User: An aspartate sits on a strand of my target, Halobacteria UPF0212 protein FQU85_11945, where a nanobody meets it.

Target sequence, possibly one domain: MDRRVVLEAAVPVYDVDTADEAVRIAIAKTGDSLNPDLNYVDIGPATRECPNCGEPENAAFVAADEGLVALELELTVYNVERDEHAARIARSELGRHLADVPLAVLDVADA

Starting nanobody: QVQLVESGGGLVQPGRSLRLSCAASGYPIEFLSAAWYRQAPGKQRELVASILRGNEADYADSVKGRFTISRDNGKNTVYLQMNSLKPEDTAVYYCNVGQGRYWGQGTQVTVSS

Predicted complex (target, then binder):
Amino acid sequence: MDRRVVLEAAVPVYDVDTADEAVRIAIAKTGDSLNPDLNYVDIGPATRECPNCGEPENAAFVAADEGLVALELELTVYNVERDEHAARIARSELGRHLADVPLAVLDVADA
Amino acid sequence: QVQLVESGGGLVQPGRSLRLSCAASGYPIEFLSAAWYRQAPGKQRELVASILRGNEADYADSVKGRFTISRDNGKNTVYLQMNSLKPEDTAVYYCNVGQGRYWGQGTQVTVSS
Repeated sequence: MDRRVVLEAAVPVYDVDTADEAVRIAIAKTGDSLNPDLNYVDIGPATRECPNCGEPENAAFVAADEGLVALELELTVYNVERDEHAARIARSELGRHLADVPLAVLDVADA
Repeated sequence: QVQLVESGGGLVQPGRSLRLSCAASGYPIEFLSAAWYRQAPGKQRELVASILRGNEADYADSVKGRFTISRDNGKNTVYLQMNSLKPEDTAVYYCNVGQGRYWGQGTQVTVSS
């Protein structure tokens, strides 16, 4: 059975002034780290919402020329029978390419 | 937020060609996979073609050799080149980006004499 796994990556960026700049740098940096081996992993914006109003929150926090950007990484793990096995495989594969980037599994679903 | 707008559908005779476009805004599509699906009346939506972030493409057997998925990251646009169209290709075609996360509204393709 194939499983779709979504993870949140907390990507640090440096020498940035704005959240928009931080997001663009984080996306490019993450893409470079995953290429070419993990070119099937989608690198998308985090889909966080304000709990009070339901509007999207910023995916990035910037202070003192540094930023932390939340990205959603999505991939399909093939031929697994259990969700926790798919999550462990995805986390392991991504972790080998994204040194010092915290990863958290957000969702596992049938592909 | 990612928004997708399909265009290029229409009515064509069998054997002719169409090129569908899916213009994306709000996020650079070069970091996402993309796909085209189609749905004929009374049928389930089916995958037609997909392209990975790394540009490897895959196709449904019914369209192999006739359809080509591609993208232009500079225009933030995904394409489906449809050659040698058959009446069986008649459907609403949907652009999908991000492995099911973002969908366009669809564009009608009708292949009829």

How should I read the variants?

Advisor: All structures and binding changes are computed predictions, not laboratory measurements. Numbering runs sequentially along each chain, without an antibody scheme. Mutations are in the nanobody, and each variant is compared with the parent, the best design so far.

User: What does p.Phe31Leu do? In CDR1, Phe31 touches target Ile27, Ala28 and Ile43, and hydrogen-bonds backbone to backbone with Ile43.

Advisor: Predicted affinity falls sharply, and no reliable pose emerges. Leucine is still hydrophobic, but may lack the flat ring this patch suits.

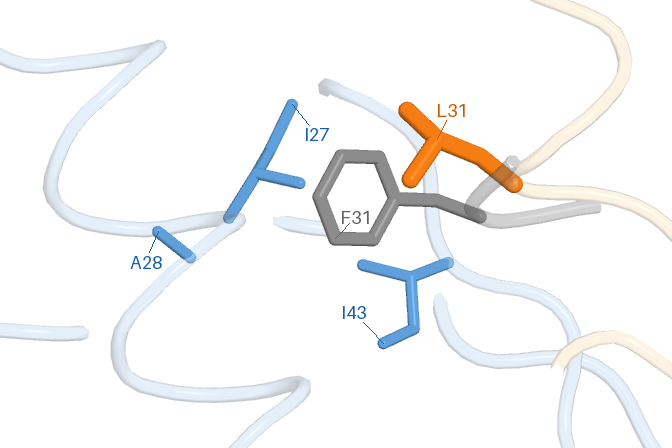
Mutation p.Phe31Leu beside target Ile27, Ala28 and Ile43, with the old side chain gray, the new orange and target residues blue. These views use one predicted model apiece and draw its polar contacts as dashes; the text follows the consensus of the predictions, so the two can differ.

User: And p.Ser33Thr? This CDR1 serine hydrogen-bonds to that aspartate, target Asp42, through both backbone and side chain.

Advisor: Computed binding holds steady, so the parent stays. Threonine keeps both bonds and adds contact with target Tyr40 and Asp42, while other contacts come and go. Retaining the hydroxyl probably explains the tolerance.

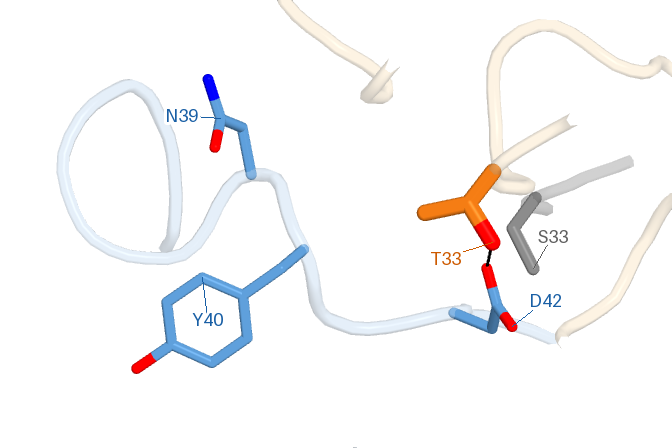
Mutation p.Ser33Thr near target Asn39, Tyr40 and Asp42.

User: In CDR2, Arg53 hydrogen-bonds to target Asn35 and the backbones of Leu38 and Val41, and touches Asn39 and Ile43. What about p.Arg53Gln?

Advisor: It is expected to be a much weaker binder, with no dependable pose. Glutamine probably cannot replace arginine's long reach and multiple hydrogen-bond donors.

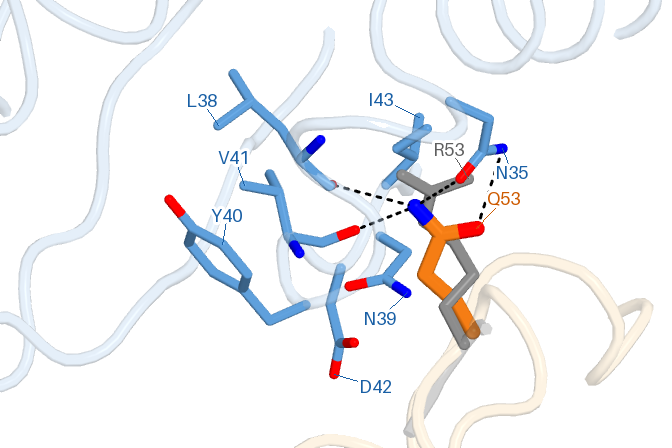
Mutation p.Arg53Gln near target Asn35, Leu38 and Val41.

User: Next door, Gly54 makes a backbone hydrogen bond with target Asn39. How does p.Gly54Glu fare?

Advisor: Computed binding goes down steeply and placement becomes uncertain. A side chain may crowd this close approach or restrict the loop's shape.

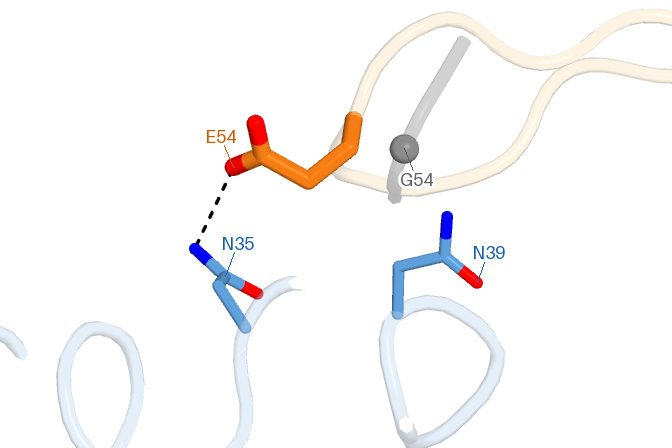
Mutation p.Gly54Glu near target Asn35 and Asn39.

User: What if p.Arg53Lys puts another positive residue against the target's Asn35 loop?

Advisor: Predicted affinity falls a long way, without a credible pose. Charge alone seems insufficient: lysine's single amine cannot spread hydrogen bonds as arginine's guanidinium does.

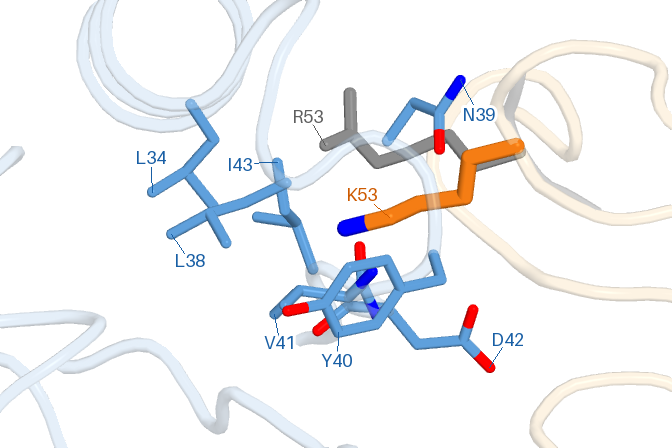
Mutation p.Arg53Lys, overlaid on the parent's pose, near target Leu38, Asn39 and Val41.

User: Suppose p.Phe31Tyr joins p.Arg53Lys, changing the contacts with both target Ile27 and the Asn35 loop?

Advisor: Expect a far weaker binder, again with no trustworthy pose. Lysine alone does as much, so this says little about tyrosine.

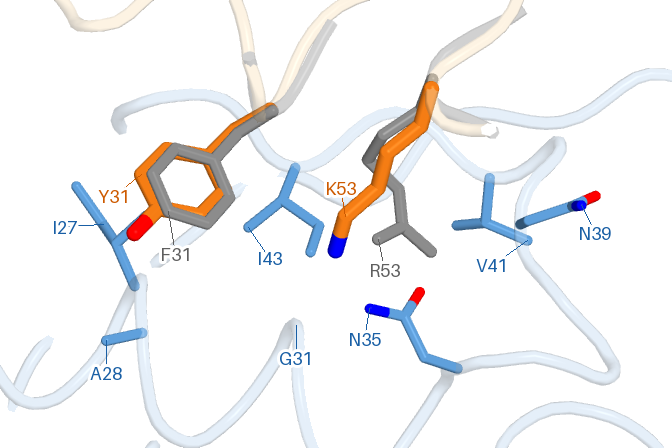
Mutations p.Phe31Tyr and p.Arg53Lys, overlaid on the parent's pose, near target Ile27, Asn35 and Val41.

User: In CDR3, Gly98 only grazes target Asp42 and Glu74. What happens with p.Gly98Lys?

Advisor: Computed binding goes down heavily, leaving the pose unresolved. Despite the nearby acids, lysine may lack room, or the loop may need glycine's flexibility.

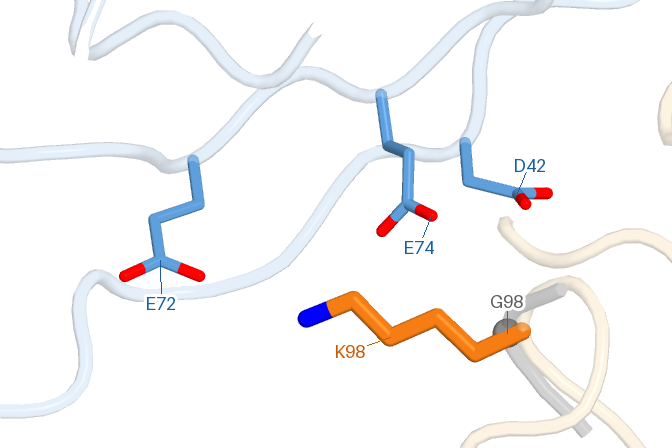
Mutation p.Gly98Lys near target Asp42, Glu72 and Glu74.

User: How about p.Tyr27Trp with p.Ser33Thr? Ser33 bonds to target Asp42; CDR1's Tyr27 lies against target Ile27, Ile43, Gly44 and Pro45, hydrogen-bonding to Ile43's backbone.

Advisor: Predicted affinity rises, and this becomes the parent. Tryptophan keeps those contacts and reaches target Val23 and Leu71, while threonine still bonds to Asp42. Binder Pro28 now meets target Ile27, though binder Arg101 loses its bond to target Pro45's backbone. Since threonine alone is neutral, the larger ring's hydrophobic coverage is the likely cause.

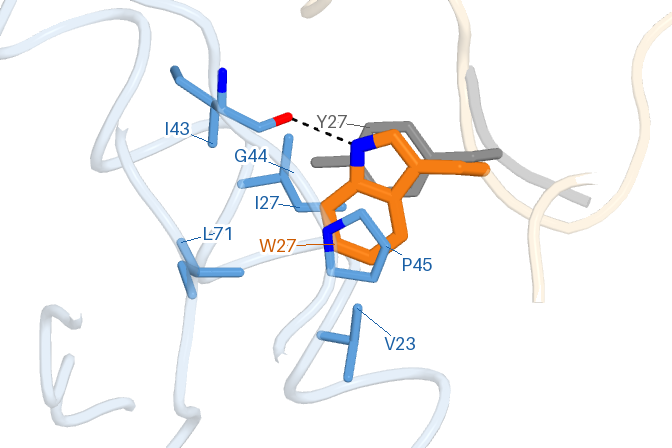
Mutation p.Tyr27Trp among target Val23, Ile27, Ile43, Pro45 and Leu71.

User: CDR3's Tyr102 just brushes target Pro45. What does p.Tyr102Phe give?

Advisor: It is expected to be a stronger binder and is carried forward. Phenylalanine settles against target Pro45, and binder Arg101 regains its bond to that residue's backbone. Dropping the hydroxyl may let the ring sit closer to the nonpolar proline.

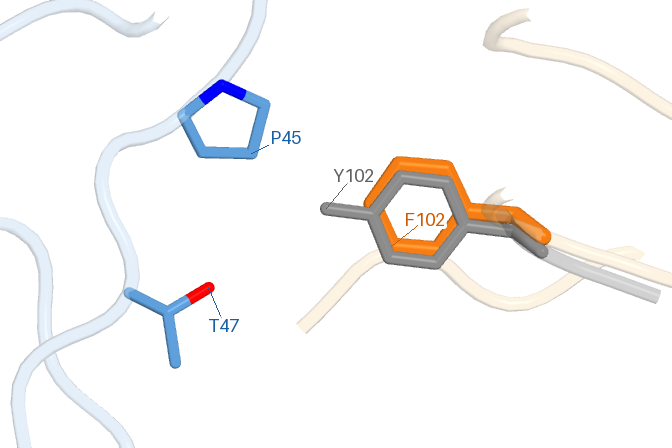
Mutation p.Tyr102Phe beside target Pro45 and Thr47.

User: And p.Gly54Asn with p.Gln99Pro? Gly54 bonds to target Asn39; CDR3's Gln99 hydrogen-bonds to target Asp42 and touches Glu74.

Advisor: Predicted affinity falls drastically, and no convincing pose remains. Asparagine may crowd CDR2, while proline removes a donor and stiffens CDR3. Their effects cannot be separated.

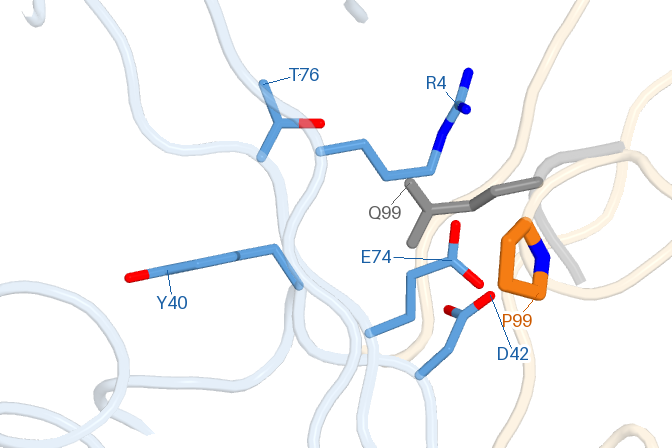
Mutation p.Gln99Pro, overlaid on the parent's pose, near target Asp42 and Glu74.

User: What about p.Trp27Tyr with p.Phe31Tyr? Both existing rings contact target Ile27 and Ile43.

Advisor: Computed binding goes down. Tyr27 misses target Val23 and Leu71, and neither ring rests against Ile43, though both residues keep their hydrogen bonds to it. Reduced hydrophobic coverage is a plausible cause, but this variant isolates neither mutation.

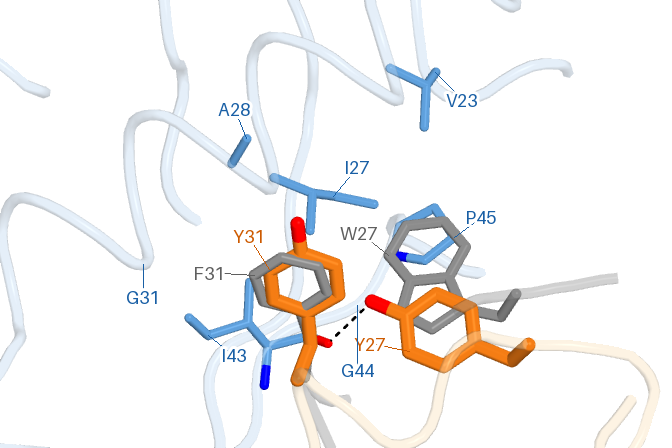
Mutations p.Trp27Tyr and p.Phe31Tyr near target Val23, Ile27 and Ile43.

User: How does p.Phe31Gln go, replacing the ring beside target Ile27 and Ile43?

Advisor: A much weaker binder is expected, with no clear placement. A flexible, polar amide probably covers these isoleucines poorly.

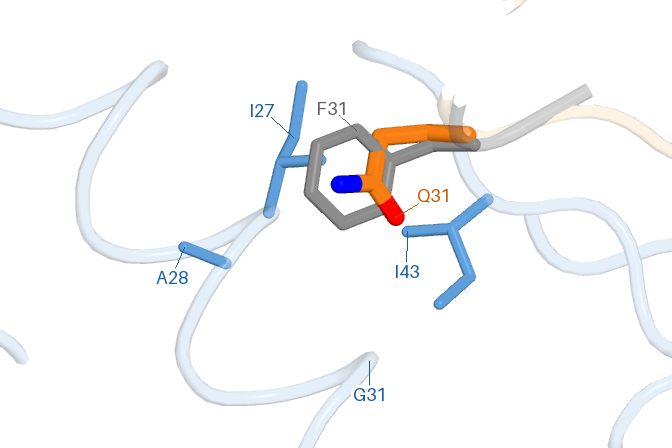
Mutation p.Phe31Gln near target Ile27, Ala28 and Ile43.

User: Back at Gln99, which faces target Asp42 and Glu74, what does p.Gln99Arg do?

Advisor: Predicted affinity rises, making this the new parent. Arginine forms a salt bridge with target Asp42, hydrogen-bonds to Tyr40's backbone and still touches Glu74. Binder Arg53 also gains a bond to target Asn39's backbone. A long, positive side chain apparently suits this acidic patch.

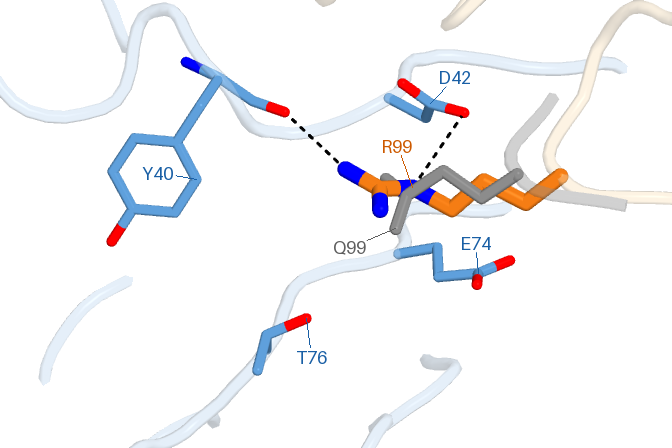
Mutation p.Gln99Arg near target Tyr40, Asp42 and Glu74.

User: CDR1's Leu32 also rests against target Asp42. What about p.Leu32Lys?

Advisor: Computed binding goes down severely, with no reliable pose. The contacts don't explain why, though leucine may help support the loop.

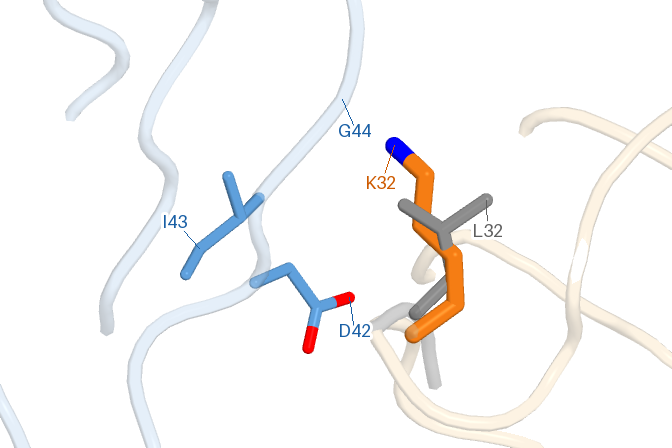
Mutation p.Leu32Lys near target Asp42, Ile43 and Gly44.

User: And p.Phe31Tyr by itself? In this parent, Phe31 touches target Ile27 and Ile43 and keeps its backbone bond.

Advisor: Predicted affinity is essentially unchanged, so phenylalanine stays. Tyrosine makes the same contacts, suggesting the six-membered ring is what counts. It also hints that losing Trp27 drives the decline in the double-tyrosine variant, although the parents differ.

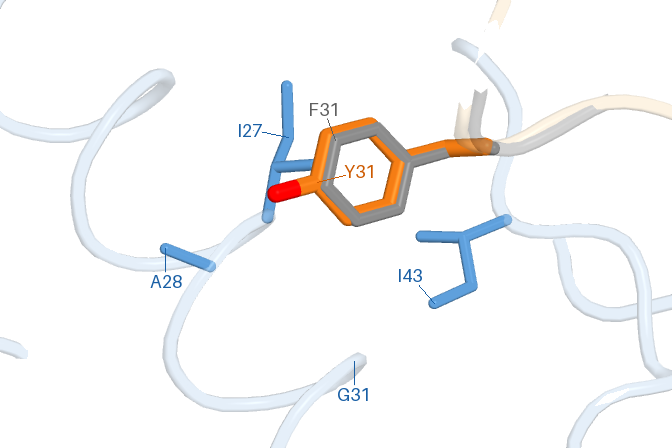
Mutation p.Phe31Tyr near target Ile27 and Ile43.

User: What does p.Phe31Trp do against those same isoleucines?

Advisor: It is expected to be a far weaker binder. Tryptophan keeps the contacts and adds target Gly31, so lost interactions are not the explanation. The double ring may be too bulky beside the target's helix.

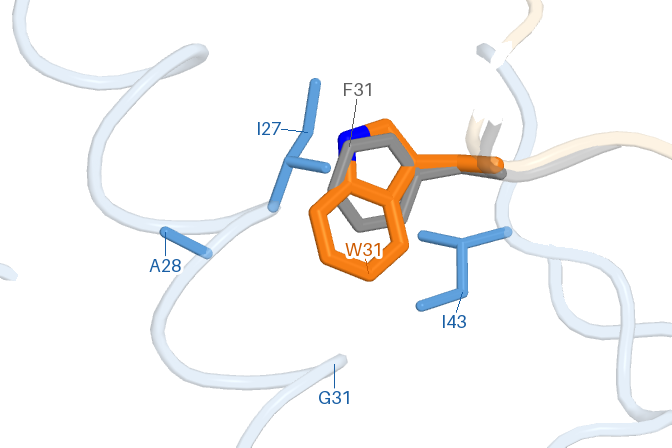
Mutation p.Phe31Trp near target Ile27, Gly31 and Ile43.

User: How about p.Gly54Tyr with p.Phe102Leu? The old residues meet target Asn39 and Pro45, respectively.

Advisor: Computed binding goes down sharply. The pose shifts: Tyr54 touches target Asn39 without the backbone bond, and Leu102 makes no lasting contact. Binder Trp27 loses target Ile43 and Gly44, while binder Pro28 and Phe31 gain helix contacts. Either mutation could be responsible.

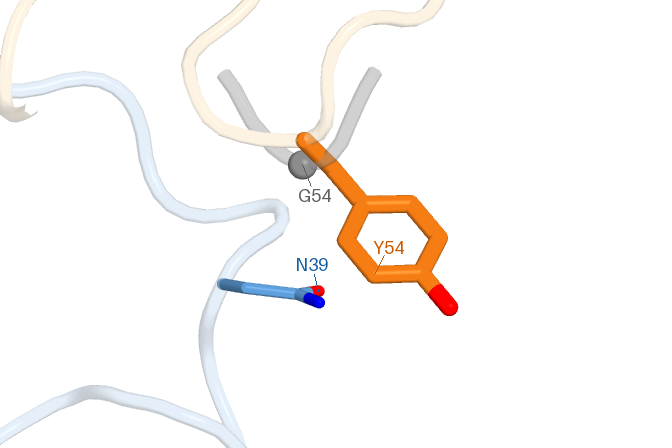
Mutation p.Gly54Tyr beside target Asn39.

User: Which design comes out best overall?

Advisor: The one carrying p.Tyr27Trp, p.Ser33Thr, p.Gln99Arg and p.Tyr102Phe. Its predicted affinity is far above the start's, and its interface is modelled with confidence.

Final nanobody: QVQLVESGGGLVQPGRSLRLSCAASGWPIEFLTAAWYRQAPGKQRELVASILRGNEADYADSVKGRFTISRDNGKNTVYLQMNSLKPEDTAVYYCNVGRGRFWGQGTQVTVSS

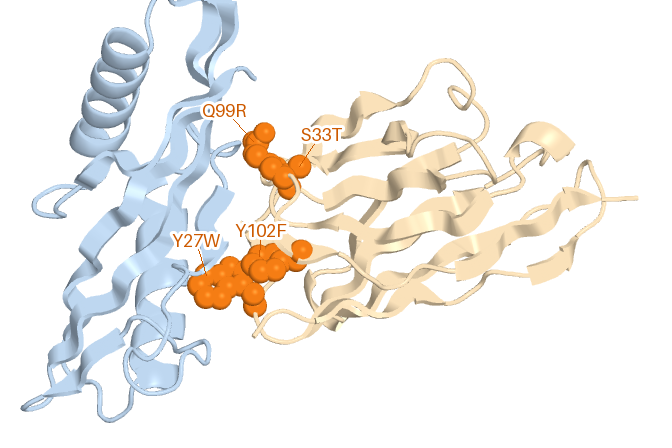
The final complex, with target pale blue, binder pale orange and side chains differing from the start as orange spheres.

User: So what does this target want from a binder?

Advisor: The predictions favor aromatic cover for its hydrophobic patch: binder Trp27 spanning target Val23, Ile27, Ile43, Pro45 and Leu71, phenylalanine or tyrosine at binder position 31, and binder Phe102 against target Pro45.

Around target Asp42, they favor binder Arg99 for a salt bridge, Leu32, and serine or threonine at 33. The target's Asn35 loop is best served by binder Arg53 and Gly54. Binder Arg101 forms a salt bridge with target Glu72, though no variant tests it.

The predictions argue against leucine, glutamine or tryptophan at binder position 31, lysine or glutamine at 53, and replacing Gly54. They also disfavor lysine at 32 or 98, so a nearby target acid is not reason enough to add a positive charge.